# Redesigning a nanobody against a GntR family regulator

The target is a GntR family transcriptional regulator from Propionibacteriales.

Target sequence: MSTPAPSDLPALRLDPASALPVAEQIQVQVVDLVTSGVLPPGRRLPPVRTLAATLGVAPGTVAKAYRGLEQEGFVETAGRNGTVVADQRVEATARTRQQLRAVLQPLLDEGMSSAEVLRLVRSVLGG

Starting nanobody, numbered sequentially along the chain: DVQLVESGGGLVQPGGSLRLSCAASESISSFHAMAWYRQGPGEQRELVAVILSYGYIYYADSVKGRFTISRDNAKNMVYLLMSNLRPEDTAVYYCNRGRLGPWGQGTQVTVSS

This is the structural model for those sequences.
């Protein structure tokens, strides 16, 4: 027997005066809840129509936010459990940071300044 | 990188109070979430409280009603006021902007008579 889906997400607070579109506000705030641990891996998100009703926004706006979260790897479709917080995105980000440090630390140890390291990173990214 | 330094821990009797501080090396107003975590002996680090940039607050059930998180963006400080402390609250307490390392040294809170 699965846990009932929640009717809202803790800590969502939409700002109508913000220049950020509502779907993006939802995305950013859900990312914060996931990365902080308020929404742990496997936690079910509310159904789109339920959250939209709670927030007073169109269901398409919430659907867009959920698609963005899934595209970025923060949530995934879990069949009959709907949309749940993905386990791999948080761990993959931590693993990637650890790998990046392993690449960059020898450069710093050999005397490259932080500014020079940042310039190198920017050049790799096409800047 | 933001440096976060925890302080204010100590030895306190059951039922006592303690205020933890988290000092940031740069502005925290752009951070959407600031949080306190704790790690007891032989345990994994667990979430204690989160405060979001717009003031919404979330507490772990084990501390709800006893702990208060707050932030002062002008001073780049985050606080955790702990009241009615219990031996089970004994841990090293860390602040972070979510679970995004690196973690600082933390501050030890010990609750014993």
């Amino acid at each position: 027997m699965s846990t009932p889906a929640p009717s809202d997400l803790p800590a969502l607070r939409l700002d109508p005066a913000s220049a950020l579109p509502v779907a993006e506000q939802i995305q950013v705030q859900v990312v914060d809840l996931v990365t902080s641990g308020v929404l742990p891996p496997g936690r079910r998100l509310p159904p789109v129509r339920t959250l939209a009703a709670t927030l007073g926004v169109a269901p398409g706006t919430v659907a867009k936010a959920y698609r963005g979260l899934e595209q970025e790897g923060f949530v995934e479709t879990a069949g009959r459990n709907g949309t749940v917080v993905a386990d791999q995105r948080v761990e993959a980000t931590a693993r990637t940071r650890q790998q990046l440090r392993a690449v960059l630390q020898p450069l710093l140890d050999e005397g490259m300044s932080s500014a020079e390291v940042l310039r190198l990173v920017r050049s790799v990214l096409g800047g | 990188d933001v440096q976060l330094v925890e302080s204010g821990g100590g030895l306190v009797q059951p039922g006592g109070s303690l205020r933890l501080s988290c000092a940031a090396s740069e502005s925290i107003s752009s951070f959407h979430a600031m949080a306190w975590y704790r790690q007891g002996p032989g345990e994994q680090r667990e979430l204690v409280a989160v405060i979001l940039s717009y003031g919404y607050i979330y507490y772990a059930d084990s501390v709800k009603g006893r702990f208060t998180i707050s932030r002062d963006n002008a001073k780049n400080m985050v606080y955790l006021l702990m009241s009615n402390l219990r031996p089970e609250d004994t841990a090293v307490y860390y602040c972070n902007r979510g679970r995004l390392g690196p973690w600082g040294q933390g501050t030890q809170v010990t609750v014993s008579s």

All structures and binding effects here are computed, not measured in a laboratory.

## Y54→H, Y56→R and Y58→L

Should the binder do worse with Y54→H, Y56→R and Y58→L in its CDR2 loop? Yes, predicted binding is worse, so the starting design remains the running best.

Binder Y54 hydrogen-bonds to the backbone of target A11 and rests against R13 and Q29. Binder Y56 covers target P10 and A11, while binder Y58 meets target V38. With all three rings replaced, the binder cannot be placed reliably, and no single change can be blamed.

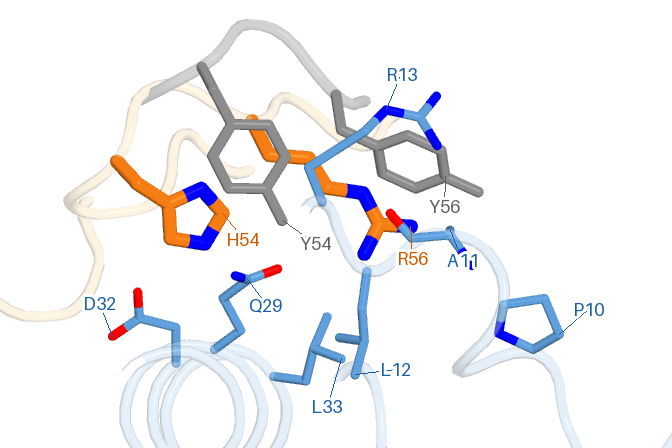
Y56→R and Y54→H near target P10, A11, R13 and Q29, with old side chains in gray, new ones in orange and target residues in blue. Throughout, dashed lines are the polar contacts of just the one model drawn; the discussion ignores those that don't recur across predictions.

## Y54→V

Is Y54→V alone a favourable change? No, it is predicted to be unfavourable, and it is dropped.

The binding arrangement is again uncertain. Valine is short and has no hydroxyl, so it probably cannot replace tyrosine's hydrogen bond to target A11 or its reach toward R13 and Q29.

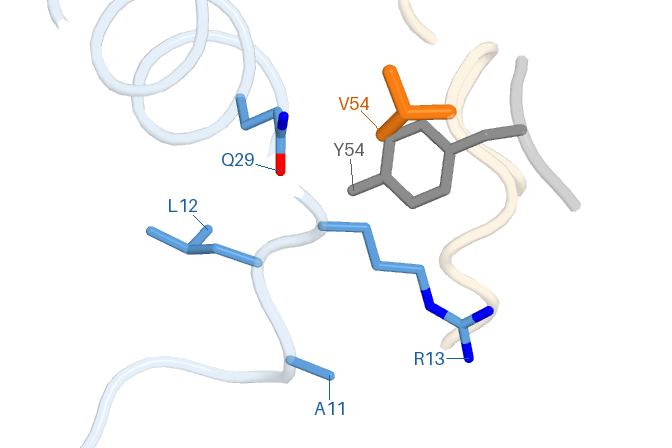
Y54→V beside target A11, R13 and Q29.

## A33→P, Y54→L and R99→I

Is the variant with A33→P, Y54→L and R99→I a downgrade? No, it is a large predicted upgrade and becomes the running best.

The binder shifts on the target. Its L54 leaves tyrosine's site for target L20, Q25 and V28, a partly hydrophobic patch that suits leucine. In CDR1, P33 presses against target D32, which alanine only grazed. In CDR3, I99 keeps the backbone-to-backbone hydrogen bond with target T35 and adds contact with S36 and G37.

Elsewhere, binder L52 gains contact with target L33, and binder S53 forms hydrogen bonds with target D32, while binder H32 loses touch with that aspartate. The three changes arrive together, so their separate contributions are unknown.

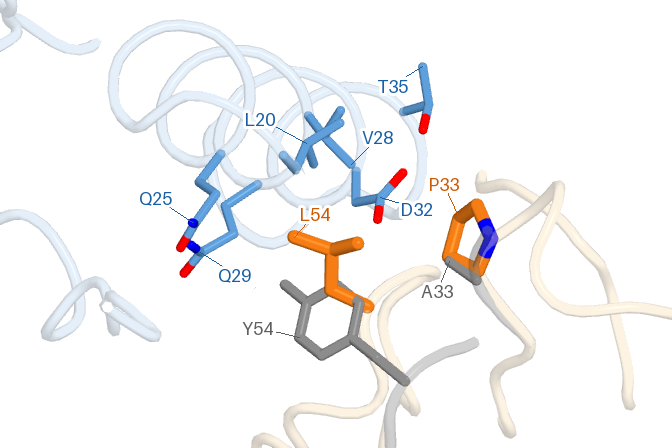
Y54→L and A33→P with target L20, Q25, V28 and D32, the old binder overlaid on the new pose.

## L54→W

If we introduce L54→W, should the binder improve? No, expect a steep decline. Leucine stays.

Tryptophan abandons target L20, Q25 and V28, instead hydrogen-bonding with A11 and R13 and lying against R13, Q29, D32 and L33. The binder moves, losing its S53 backbone hydrogen bond to target D32 and its Y56 contact with target R13. The bulky ring's new interactions apparently do not repay what it displaces.

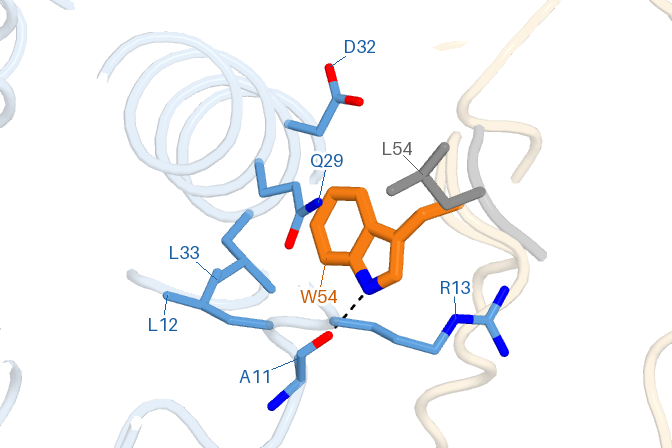
L54→W with target A11, R13, Q29, D32 and L33, the old binder overlaid on the new pose.

## P33→R, S53→H and L54→R

With P33→R, S53→H and L54→R, does the design keep, gain or lose binding? It is predicted to lose a great deal, and is set aside.

No dependable model of the complex emerges. Plausibly, the larger residues disrupt the fit of binder P33 and S53 around target D32, while charged arginine is a poor substitute for leucine beside target L20 and V28.

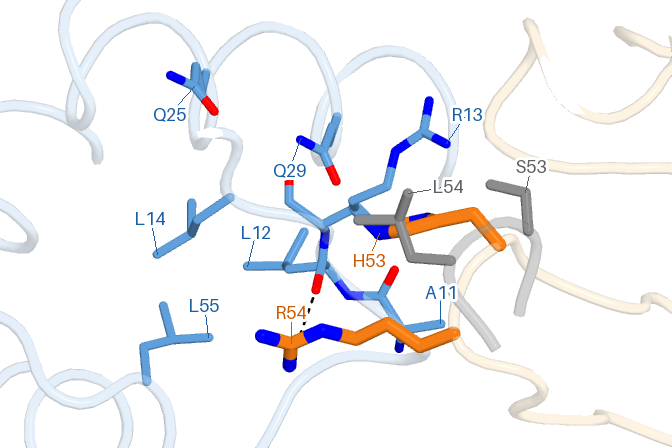
L54→R and S53→H near target R13, Q25 and Q29.

## Y56→R, G98→D and L100→N

If the running best acquires Y56→R, G98→D and L100→N, which way does binding move? Sharply downward in the prediction, so none is kept.

Beforehand, binder Y56 leans on target R13 and Q29. In CDR3, G98 brushes target T35 and S36, and binder L100 meets target Q88. The variant's placement is unresolved, but arginine might repel target R13, and aspartate adds bulk and charge where glycine needed little room.

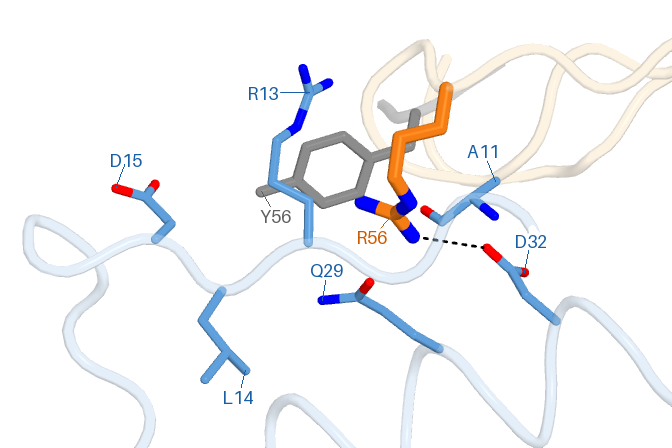
Y56→R near target A11, R13, D15 and Q29.

## F31→S

Should F31→S make the binder worse than the running best? No, it is predicted to bind better, and the change is carried forward.

This swaps a large hydrophobic ring in CDR1 for a small polar group. Neither residue touches the target consistently, so the contacts do not explain the gain.

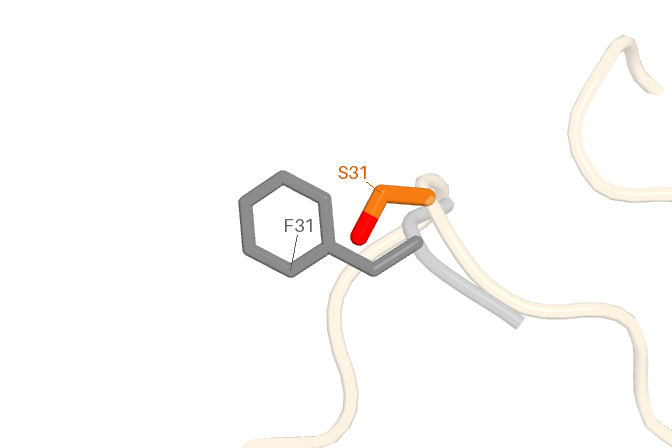
F31→S, with no target residue near enough to show.

## L52→H, Y56→N and Y58→R

Are L52→H, Y56→N and Y58→R favourable together? No, they are computed to be strongly unfavourable, and the running best stands.

At this stage, binder L52 sits against target Q29, D32 and L33, and binder Y56 against target R13 and Q29. Binder Y58 contacts target P10 and L33 and hydrogen-bonds to the A11 backbone. The more polar replacements yield no clear binding arrangement, perhaps because they cover the target's nonpolar surface poorly.

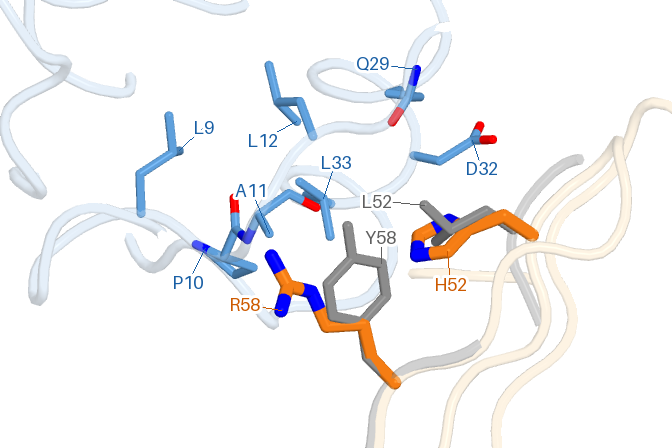
Y58→R and L52→H near target P10, A11, D32 and L33, the variant overlaid on the earlier pose.

## S30→G, Y56→G and L100→E

Should we count S30→G, Y56→G and L100→E as a downgrade? No, they are a predicted upgrade, and all three join the running best.

Binder G56 only skims target A11 and R13, giving up tyrosine's contact with R13 and Q29. Binder E100 loses leucine's contact with target Q88 and R89, and position 30 in CDR1 has no lasting contact either way.

In return, binder L52 reaches target A11 and binder L54 reaches target Q29. Removing the ring may let those leucines settle in, though this trial does not isolate that effect.

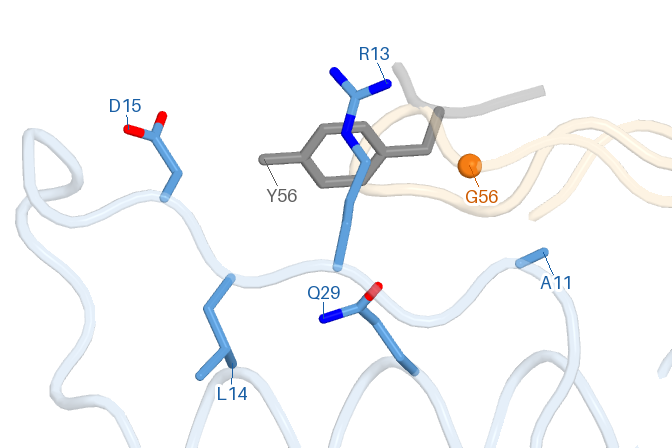
Y56→G beside target A11, R13 and Q29.

## L52→Y

Would introducing L52→Y improve the binder? No, a large decline is expected, so leucine is retained.

Binder L52 nestles among target A11, D32 and L33. Tyrosine alone is enough to leave the complex poorly defined, which suggests that this spot cannot accommodate a long, rigid ring tipped with a hydroxyl.

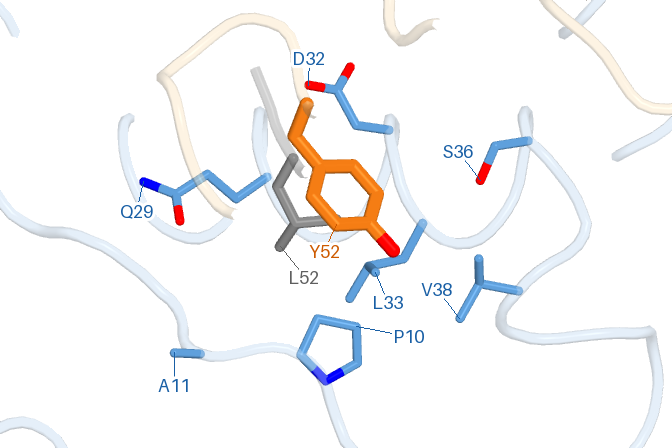
L52→Y among target A11, D32, L33 and V38.

## P33→S, L52→F and L54→T

Is binding kept, gained or lost with P33→S, L52→F and L54→T? A heavy loss is predicted, and the changes are discarded.

The variant finds no convincing position on the target. Serine removes the proline ring from beside target D32, phenylalanine adds bulk near A11 and L33, and threonine may be too short and polar for L20 and V28. Any of these could contribute.

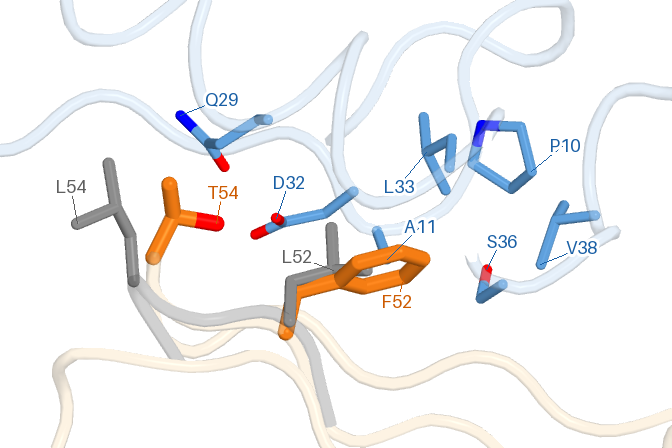
L52→F and L54→T near target A11, Q29, D32 and L33, the variant overlaid on the earlier pose.

## L52→F, I99→R and G101→S

Where would L52→F, I99→R and G101→S take binding? Downward, by prediction, leaving the running best unchanged.

Binder F52 keeps leucine's partners, target A11, D32 and L33. Binder R99 hydrogen-bonds to the backbone of target V34 and T35 and still meets S36, but loses isoleucine's contact with G37. Binder V50 gains contact with target S36, while position 101 in CDR3 remains unengaged. A ring can therefore fit at 52, though a poorer fit there or the lost G37 contact might explain the decline.

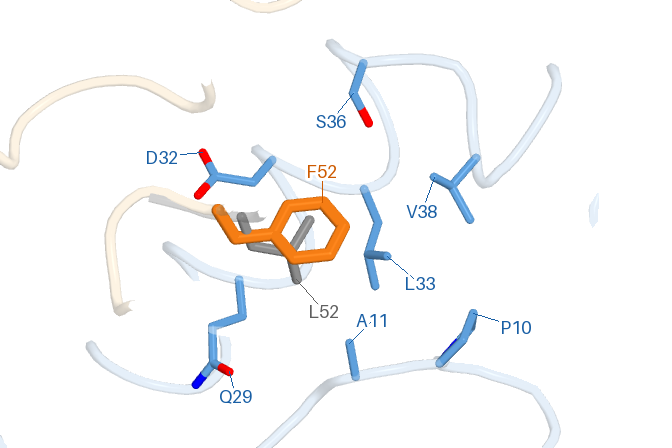
L52→F among target A11, D32 and L33.

## L54→M, I57→L and I99→H

Should L54→M, I57→L and I99→H weaken binding? No, the prediction is about the same, and the running best stays.

Binder M54 keeps target Q25 and Q29 but lets go of L20 and V28. Binder H99 preserves the backbone hydrogen bond to target T35 and lies along T35, S36 and G37. Position 57 in CDR2 only grazes target A11 either way, and binder V50 gains contact with target S36. Each change may be harmless, or gains may offset losses.

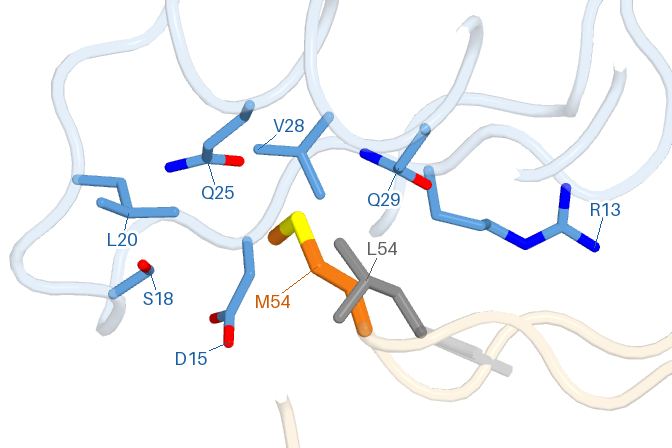
L54→M with target L20, Q25, V28 and Q29.

## P33→H, L52→Y and Y58→L

Is combining P33→H, L52→Y and Y58→L favourable? No, it is modelled as highly unfavourable and is not adopted.

The changes affect binder residues that meet target D32, A11 and L33, along with the ring covering target P10 and V38. The new contacts cannot be assigned. L52→Y was damaging alone and may suffice here, so we learn little about the other two.

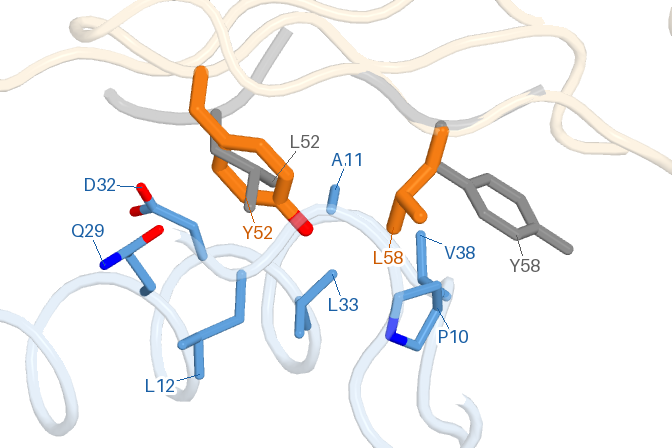
L52→Y and Y58→L near target P10, A11, L33 and V38, the variant overlaid on the earlier pose.

## P33→K, L52→Y and L54→E

Do P33→K, L52→Y and L54→E amount to a downgrade? Yes, a severe one in the prediction, and the running best holds.

Lysine could in principle pair with target D32, but there is no trustworthy structure to support that. The variant also repeats the tyrosine at 52 and puts a charge on the residue that faced target L20 and V28, both likely liabilities.

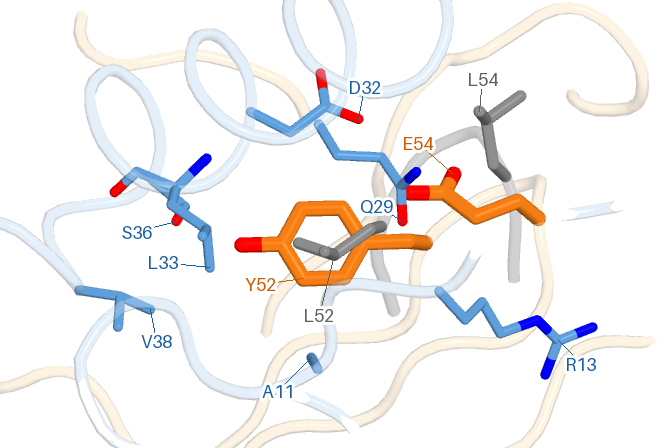
L52→Y and L54→E near target A11, R13, Q29 and L33, the variant overlaid on the earlier pose.

## L54→H, Y58→F and G101→Q

Can we expect improvement from L54→H, Y58→F and G101→Q? No, expect a large drop. These changes are left out.

The binder shifts, and its H54 trades target L20, Q25 and V28 for R13 and a hydrogen bond to the A11 backbone, keeping Q29. Binder F58 still covers target P10 and V38, position 101 makes no regular contact, and binder P33 gains target S36. Histidine is the likeliest cause, since it turns to the same site as tyrosine and tryptophan did.

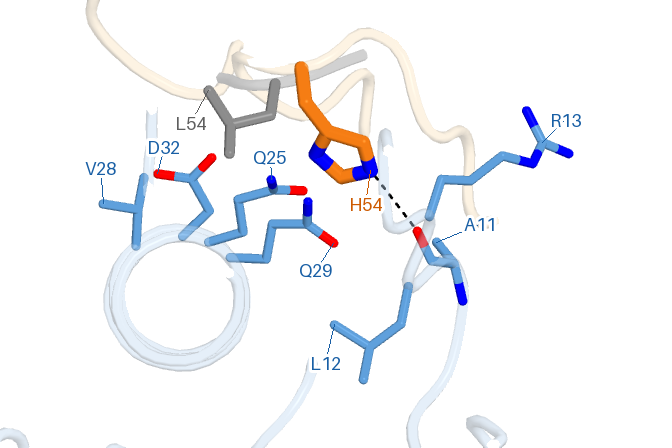
L54→H with target A11, R13, Q25, V28 and Q29.

## What this target wants from a binder

The best design carries S30→G, F31→S, A33→P, Y54→L, Y56→G, R99→I and L100→E, and is predicted to bind far better than the start.

Final sequence: DVQLVESGGGLVQPGGSLRLSCAASESISGSHPMAWYRQGPGEQRELVAVILSLGGIYYADSVKGRFTISRDNAKNMVYLLMSNLRPEDTAVYYCNRGIEGPWGQGTQVTVSS

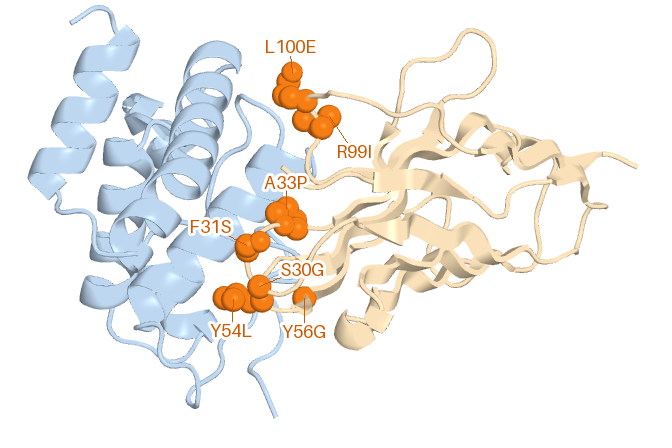
The final complex, with the target in pale blue, the binder in pale orange and side chains that differ from the start as orange spheres.

The predictions favour two leucines in CDR2: L52 against target A11, D32 and L33, and L54 against target L20, Q25, V28 and Q29. Position 54 seems to need a nonpolar, nonaromatic side chain with enough reach. Methionine is tolerated in one combination, whereas the shorter valine sets the starting design back.

They also favour compact residues around target D32, where binder P33 supplies close contact and binder S53 supplies hydrogen bonds. Binder position 99 pairs its backbone with target T35, and its side chain covers S36 and G37 when it is isoleucine or, in one comparable design, histidine. The binder's aromatic Y58 covers target P10 and V38. In the framework, Y37 hydrogen-bonds to the backbone of target S36 and L47 meets target V38, though neither is varied.

Serine is favoured over phenylalanine at binder position 31, for unclear reasons, and position 56 can do without a ring. The predictions argue most clearly against tyrosine at 52 and tryptophan at 54. With less certainty, because the changes come in groups, they also discourage other rings at 52, polar or charged residues at 54, and bulky residues at 33 and 53.